# Mutating a nanobody against carboxymethylenebutenolidase

The target, a bacterial carboxymethylenebutenolidase: MWNNFQTDAYEGLIAETISVTGHGGKPVRAYYSRPLGEGPFPGILLIHHMPGWDQFTRETARRFAAQGYSVISPNLYEDFGHGTPEEVAERAREQGGMVDKDVMEDCDGALSFLRSQPNASGRVGVIGMCSGGRHTFLAACTLEGIDCAVDCWGGGVVCPPEQLTPQRPVQPLDYAEKLICPLLGIFGNEDWSPTKEDVDVLEARLKELGKDYEFHRYDGAAHGFWYYHRPMYKHEQAMDSLEKVLAFFEKHLK

The starting nanobody: QVQLQESGGGLVQPGGSLRLSCAASGFTLSDYVMSWVRQAPGEGREWVSTIGARDGATYYADSVKGRFTIARDNVKNTLYLLMDSLKSDDTAVYYCARWDDELDEFRYWGQGTQVTVSS

Modelled complex:
């Protein structure tokens, strides 16, 4: 197979904005994409990073849809108003960032949507990058019905107590005992958040607890090395790690 | 007002050395993750090096490891890139950039300084 990332496996796909019930019982918009047809399709919850539904996040949702998944990404910026990604990110910054509890409730609403669809297979995975990687770890530990999780360079899973905030009041590592699904970790060895040392701490804890995990650590890659539109992009590491992610989802969701 | 001003670029022969400077104002440099990013003509921006906040840990792209050194002077509030063993492939505009933890992205950029490596 000369091209493992070819996306033309299905006749077509849909992509649309929908509404799910999120934190506080209120409507939260979500980006939803899936292949055409009746399924069954396994689900993927895609937890976005700043600045929200940017070009990378929307394309990633469609790329997974092209691989046979029903993909949803809730708008974690619902409380920060409408605007360009830069405008919304500025408002989020002024308020101290996303609130973990609200993020988990929004994610749970998005998972409920996936499970309710006629085309649902009954299996769902979670993936997130950057801050979404941190939230993915937290979701895998605290939400029900997740069959596998992929943490891509999630900074702050391991963090000192002085870095906790009202918005992020817990170290997600402290919930590692509750992790019951397989976890795939994708990390760059030149990253500053998480550092290589942070990843060592996380791995040691998962090993101590006997958890099912698989980490891939990439020399020469720093933070966010999948973002082909940003300076951090590293093509070979990005292609290898995406292949690992697709194989992992195949194993656990299909 | 966050401002970043690069200087020290110029024309250098292959194998030569340069030191780039980035004067920071409006914030304390050591409180933030700081990076050098370069852009060759007709190319996208390429990450070069990063120095961590507080701990000062350094990180380098494979293309510059062993040749470039990132450093800072907290008294002068200035970031440096010491470039040795320069190659023609190092020809680019070099930018100083400040990392934003909330955006997971470089938010503030300088204007850049041109480095040209040519015989």
């Amino acid at each position: 197979m000369w091209n493992n990332f070819q996306t033309d496996a299905y006749e077509g796909l849909i992509a649309e904005t929908i509404s799910v019930t999120g934190h506080g019982g209120k409507p939260v918009r979500a980006y939803y994409s899936r292949p055409l047809g009746e399924g069954p399709f396994p689900g993927i919850l895609l937890i976005h990073h700043m600045p929200g539904w940017d070009q990378f996040t929307r394309e990633t949702a469609r790329r997974f849809a092209a691989q046979g998944y029903s993909v949803i990404s809730p708008n974690l910026y619902e409380d920060f108003g409408h605007g360009t990604p830069e405008e919304v990110a500025e408002r989020a910054r002024e308020q101290g960032g996303m609130v973990d509890k609200d993020v988990m409730e929004d994610c749970d609403g998005a998972l409920s949507f996936l499970r309710s669809q006629p085309n649902a297979s009954g299996r769902v995975g979670v993936i997130g990058m950057c801050s979404g990687g941190r939230h993915t770890f937290l979701a895998a530990c605290t939400l029900e019905g997740i069959d596998c999780a992929v943490d891509c360079w999630g900074g702050g899973v391991v963090c000192p107590p002085e870095q906790l905030t009202p918005q992020r009041p817990v170290q997600p590592l402290d919930y590692a005992e509750k992790l019951i699904c397989p976890l795939l970790g994708i990390f760059g060895n030149e990253d500053w958040s998480p550092t290589k040392e942070d990843v060592d701490v996380l791995e040691a804890r998962l090993k101590e607890l006997g958890k099912d995990y698989e980490f891939h650590r990439y020399d020469g890659a720093a933070h966010g090395f999948w973002y082909y539109h940003r300076p951090m992009y590293k093509h070979e590491q990005a292609m290898d790690s995406l292949e690992k992610v697709l194989a992992f989802f195949e194993k656990h969701l299909k | 007002q966050v401002q970043l001003q690069e200087s020290g670029g110029g024309l250098v022969q292959p194998g030569g050395s340069l030191r780039l400077s980035c004067a920071a104002s409006g914030f304390t440099l050591s409180d933030y993750v700081m990076s050098w990013v370069r852009q060759a003509p007709g190319e996208g921006r390429e990450w070069v090096s990063t120095i961590g906040a507080r701990d000062g840990a350094t990180y380098y792209a494979d293309s510059v490891k062993g040749r470039f050194t990132i450093a800072r002077d907290n008294v002068k509030n200035t970031l440096y890139l010491l470039m040795d063993s320069l190659k023609s492939d190092d020809t680019a505009v070099y930018y100083c950039a400040r990392w934003d933890d909330e955006l997971d992205e470089f938010r503030y950029w300088g204007q850049g300084t041109q480095v040209t490596v040519s015989s």

The site consisted mostly of loops. Target Trp192 lay against binder Val33, Trp47, Thr50, Tyr59 and Trp99, while the nanobody framework covered target Pro231 and Met232. The binder's third binding loop, CDR3, met a mixed surface that included target Met50, Glu90, Arg93, Cys130 and Arg230.

All structures and binding changes here were predicted by computation, not observed in experiments. Numbering runs sequentially along each chain, and every mutation was in the binder.

## Mutant 1: V33S and W99Y

Val33 in CDR1 and Trp99 in CDR3 both touched target Trp192, and Trp99 also met target His223. Predicted affinity was lower than for the start, which remained the working design. The mutant could not be placed reliably; smaller, more polar side chains may have covered the target tryptophan less well.

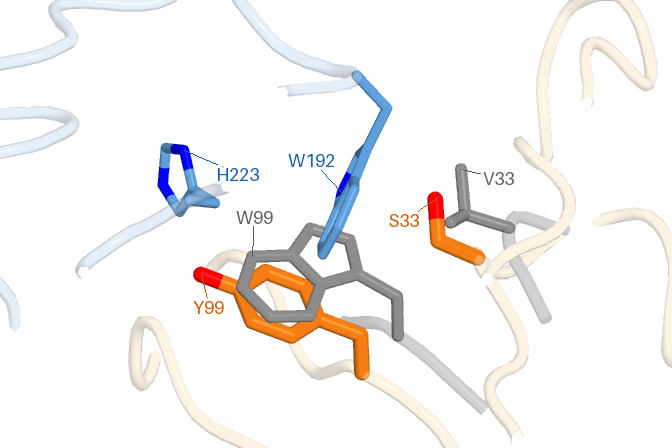
W99Y and V33S near target Trp192 and His223, with old side chains gray, new ones orange and target residues blue. The close-ups each come from a single predicted structure, whose polar contacts are dashed; the discussion ignores those that don't recur across predictions.

## Mutant 2: T50Y and F106Y

Thr50 in CDR2 rested against target Trp192, and Phe106 in CDR3 against target Met232. The pair was predicted to weaken binding greatly. No dependable binding geometry emerged, so crowding by a ring at position 50 was only a possible explanation.

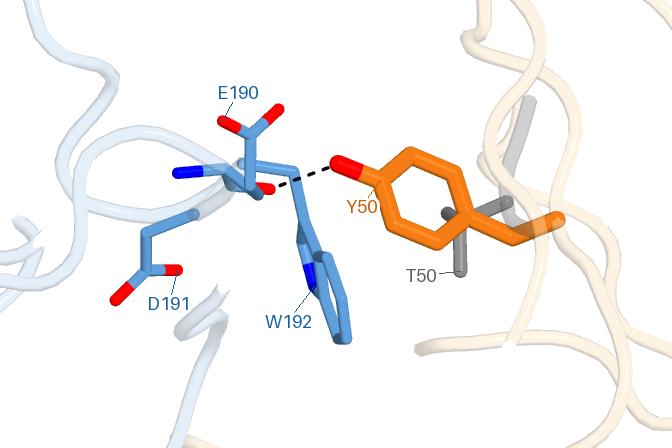
T50Y beside target Glu190, Asp191 and Trp192.

## Mutant 3: E102I and E105L

In CDR3, Glu102 contacted target Met50 and Arg93, while Glu105 formed a salt bridge with target Arg230. The modelled interaction got stronger, and this became the working design.

Binder Ile102 kept both neighbours. Leu105 gave up the salt bridge but still touched target Arg230 and added target Pro51. Hydrocarbon side chains probably suited methionine, proline and the arginine stems better than carboxylates, which are costly to shield from water. Neither mutation was tested alone.

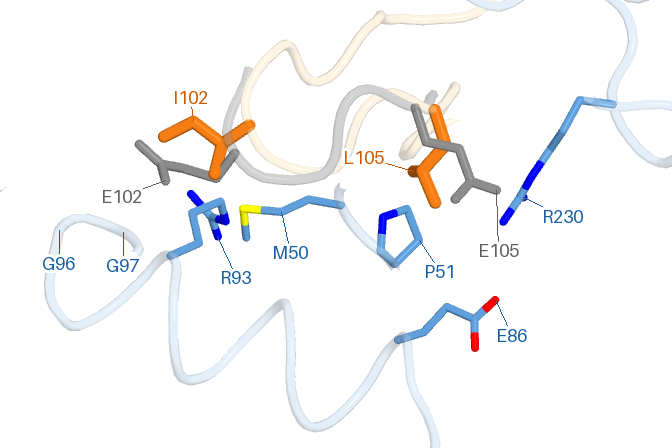
E102I and E105L with target Met50, Pro51, Arg93 and Arg230.

## Mutant 4: R54K and L103W

Arg54 in CDR2 only grazed target Gln163, and Leu103 in CDR3 sat against target Ala89. Predicted affinity was lower than for the working design. Lys54 found no lasting partner, Trp103 stayed on target Ala89, and binder Leu105 lost target Pro51. The bulky indole may have nudged the loop.

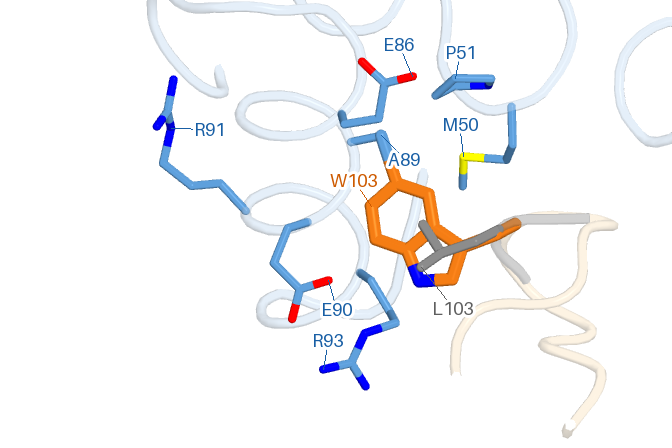
L103W among target Pro51, Ala89, Glu90 and Arg93.

## Mutant 5: I102T and L103D

Ile102 lay against target Met50 and Arg93, and Leu103 against target Ala89. The modelled interaction got much weaker. Asp103 formed a salt bridge with target Arg93, but the nanobody shifted, Thr102 kept only glancing contact, and Leu105 left target Pro51. The new charge pair apparently could not replace the nonpolar packing.

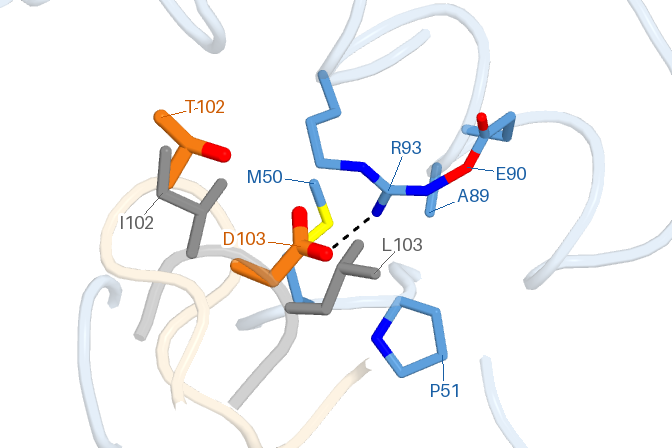
L103D and I102T near target Met50, Ala89 and Arg93.

## Mutant 6: V33Y and T50S

Val33 and Thr50 both bordered target Trp192. Predicted affinity was far lower, and the mutant's placement was uncertain. Enlarging one side chain while trimming the other may have spoiled the fit around that ring.

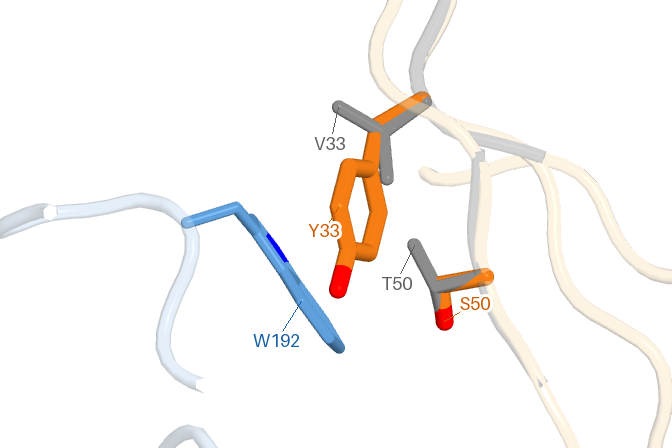
V33Y and T50S at target Trp192, with the mutant laid onto the earlier design's pose.

## Mutant 7: Y59R and L103R

Tyr59 in CDR2 lay across target Glu190, Asp191 and Trp192, while Leu103 touched target Ala89. These mutations were predicted to weaken binding sharply.

Arg59 kept those neighbours and hydrogen-bonded to the backbone of target Glu190 and Asp191, and Arg103 paired with target Glu90. However, binder Trp47 lost target Trp192. The added polar bonds may have been worth less than the packing they displaced.

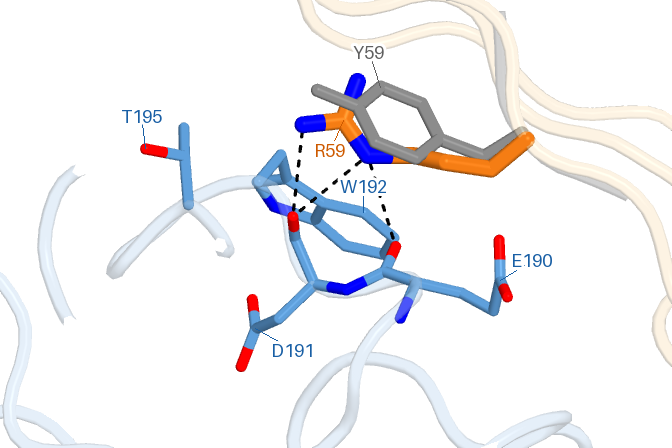
Y59R alongside target Glu190, Asp191 and Trp192.

## Mutant 8: W99Y and L103D

Trp99 spanned target Trp192 and His223, and Leu103 met target Ala89. The modelled interaction became far weaker. There was no trustworthy structure to explain why, although both mutations removed nonpolar surface.

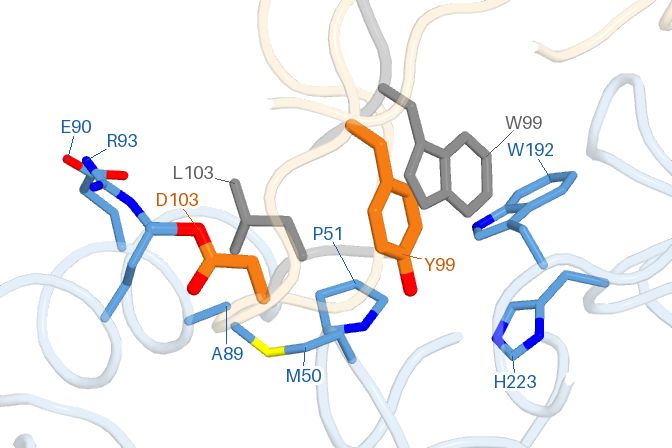
L103D and W99Y with target Ala89, Arg93, Trp192 and His223.

## Mutant 9: V33L and Y59N

Both original residues touched target Trp192, with Tyr59 also covering target Glu190 and Asp191. Predicted affinity was much lower. The complex could not be modelled with confidence; either the longer leucine or the missing aromatic ring could have been responsible.

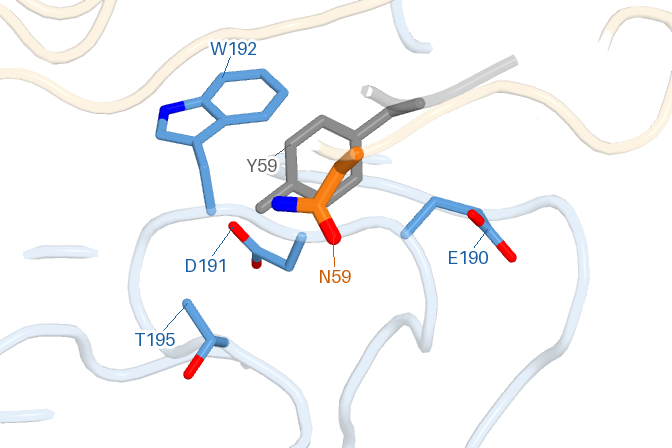
Y59N near target Glu190, Asp191 and Trp192.

## Mutant 10: A57R and D104E

Ala57 in CDR2 had no consistent partner, while Asp104 in CDR3 touched target Cys130 and His223. The pair was predicted to strengthen binding and was carried into the working design.

Arg57 formed a salt bridge with target Glu197. Glu104 kept its neighbours and hydrogen-bonded to target His223 and the backbone of target Ser131. Extra reach probably let both side chains add polar interactions without sacrificing packing.

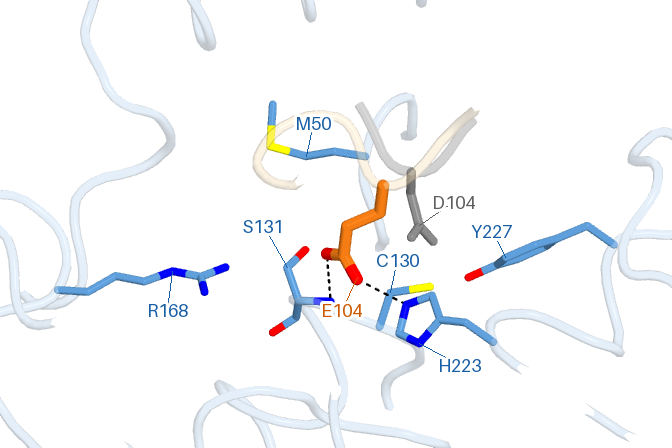
D104E among target Cys130, Ser131, Arg168 and His223.

## Mutant 11: Y59N and L105D

Tyr59 covered target Glu190, Asp191 and Trp192, and Leu105 rested on target Pro51. Against the new working design, predicted affinity was far lower. Asn59 reached only target Glu190, Asp105 had no stable contact, and binder Glu104 lost its packing against target His223. Short polar residues seemed unable to cover either patch.

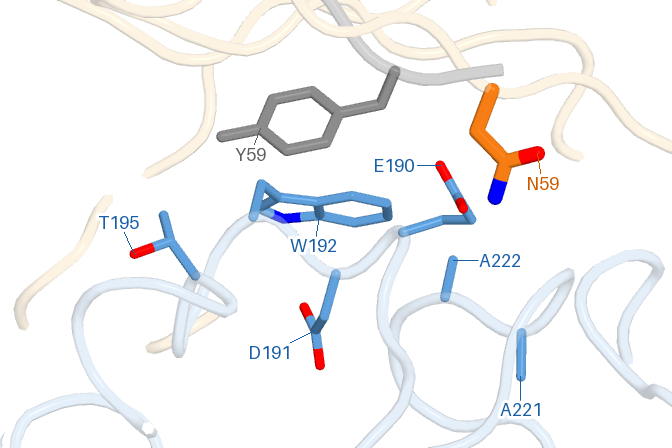
Y59N with target Glu190, Asp191, Trp192 and Ala222.

## Mutant 12: T50Y and I102D

Thr50 adjoined target Trp192, while Ile102 contacted target Met50, Arg93 and Gly96. Binding was predicted to weaken greatly, and no reliable arrangement was found. Bulk at position 50 and charge at 102 were both plausible causes.

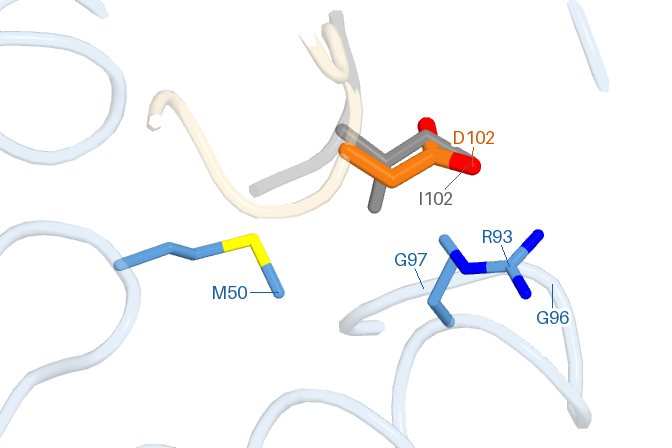
I102D beside target Met50, Arg93 and Gly96.

## Mutant 13: E104D and R107L

Glu104 hydrogen-bonded to target Ser131 and His223. Arg107 in CDR3 paired with target Glu90 but also lay against the like-charged target Arg93. The modelled interaction got weaker.

Asp104 kept its packing without those hydrogen bonds, and Leu107 hardly reached the target. Any relief of charge repulsion was apparently outweighed by the lost interactions.

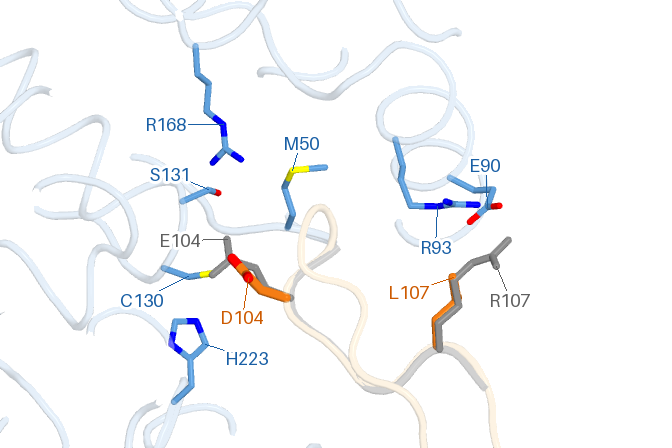
E104D and R107L with target Glu90, Arg93, Ser131 and His223.

## Mutant 14: T50M and I102D

Thr50 met target Trp192, and Ile102 sat among target Met50, Arg93 and Gly96. Predicted affinity was much lower. The nanobody adopted a different orientation, with its own Met50 against target Gly96, Thr165 and Pro166, and Asp102 paired with target Arg230. This suggested that the original arrangement accommodated the pair poorly.

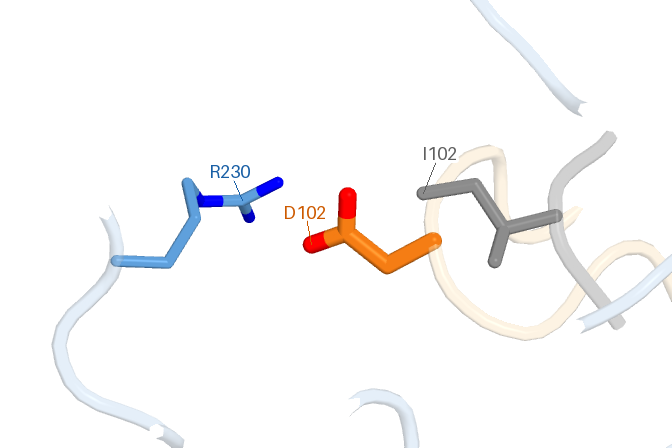
I102D near target Arg230, with the old binder laid onto the new pose.

## Mutant 15: R57S and E104D

Arg57 paired with target Glu197, and Glu104 bonded to target Ser131 and His223. Shortening both was predicted to weaken binding substantially. Ser57 lost the salt bridge, while Asp104 kept target Cys130 and made a backbone hydrogen bond to target Arg230. The likely cost was losing the bonds gained in mutant 10.

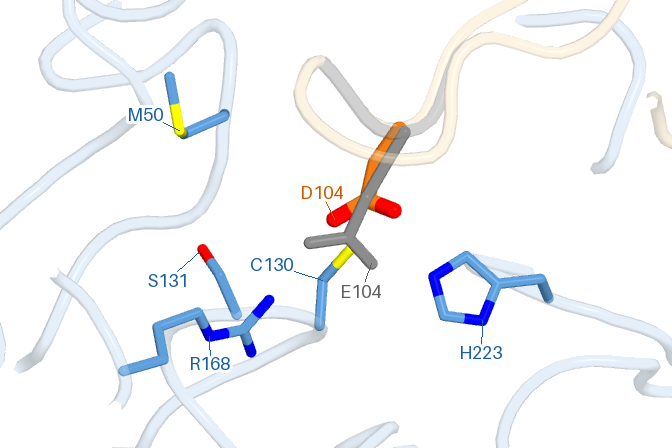
E104D near target Cys130, Ser131 and His223.

## Mutant 16: E104D and L105V

Glu104 engaged target Cys130, Ser131 and His223, and Leu105 touched target Pro51. The modelled interaction got far weaker. Asp104 behaved as in mutant 15, and Val105 left target Pro51, merely brushing target Arg230. Each mutation preserved chemistry but removed a carbon, suggesting that reach mattered here.

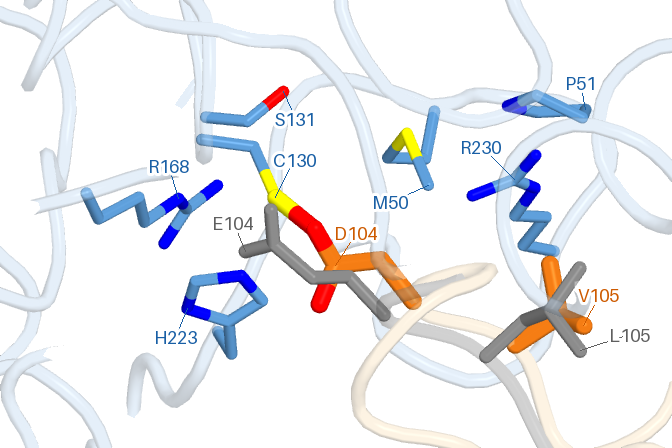
E104D and L105V with target Pro51, Ser131, His223 and Arg230.

## Mutant 17: D100P and L105T

Asp100 in CDR3 formed a salt bridge with target Arg93, and Leu105 lay on target Pro51. Predicted affinity was far lower. Neither replacement held a contact, and the nanobody shifted, loosening the packing of its Trp47, Ile102 and Glu104. Proline may have distorted the loop as well as removing the charge.

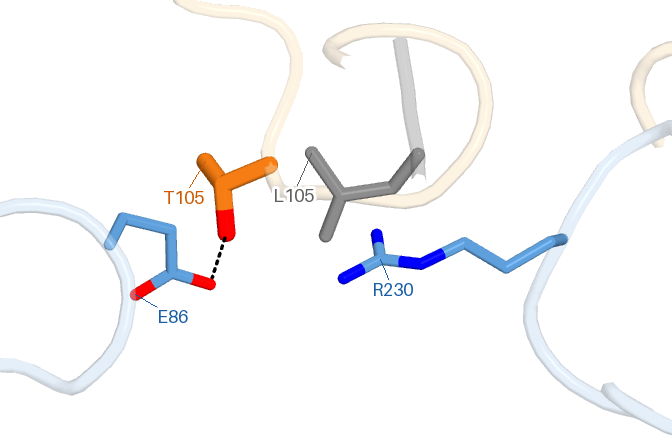
L105T near target Glu86 and Arg230, with the old binder laid onto the new pose.

## The best design and what the target wants

Mutant 10 was the best overall, carrying A57R, E102I, D104E and E105L. Its predicted affinity was far higher than that of the start, and its interface was modelled with confidence.

Final sequence: QVQLQESGGGLVQPGGSLRLSCAASGFTLSDYVMSWVRQAPGEGREWVSTIGARDGRTYYADSVKGRFTIARDNVKNTLYLLMDSLKSDDTAVYYCARWDDILELFRYWGQGTQVTVSS

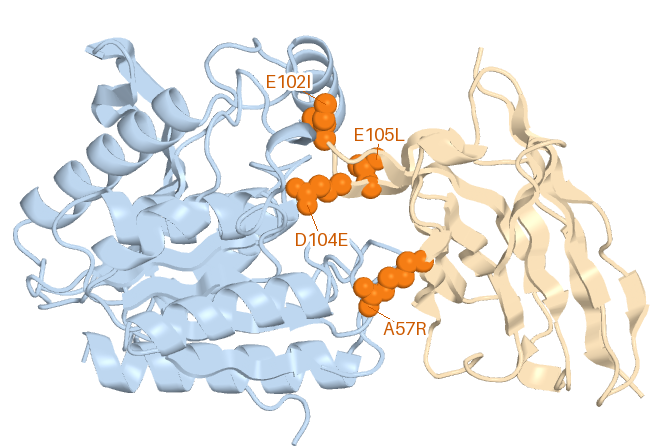
The final complex, with the target pale blue, the binder pale orange and side chains that differ from the start as orange spheres.

Because mutations came in pairs, preferences at single positions remained inferences. Around target Trp192, the predictions favored compact binder residues at 33 and 50, with aromatic Tyr59 and Trp99. Framework Trp47 contacted both this patch and target Pro231, but was never varied.

In CDR3, they favored aliphatic Ile102, Leu103 and Leu105 against target Met50, Ala89 and Pro51, respectively. They also favored charged side chains long enough to reach a partner: Arg57 for target Glu197, and Glu104 for target Ser131 and His223. Binder Asp100 and Arg107 kept their salt bridges to target Arg93 and Glu90.

The predictions argued against resizing the residues around target Trp192, shortening binder Glu104, or putting polar residues at 102, 103 and 105, even where that offered a salt bridge.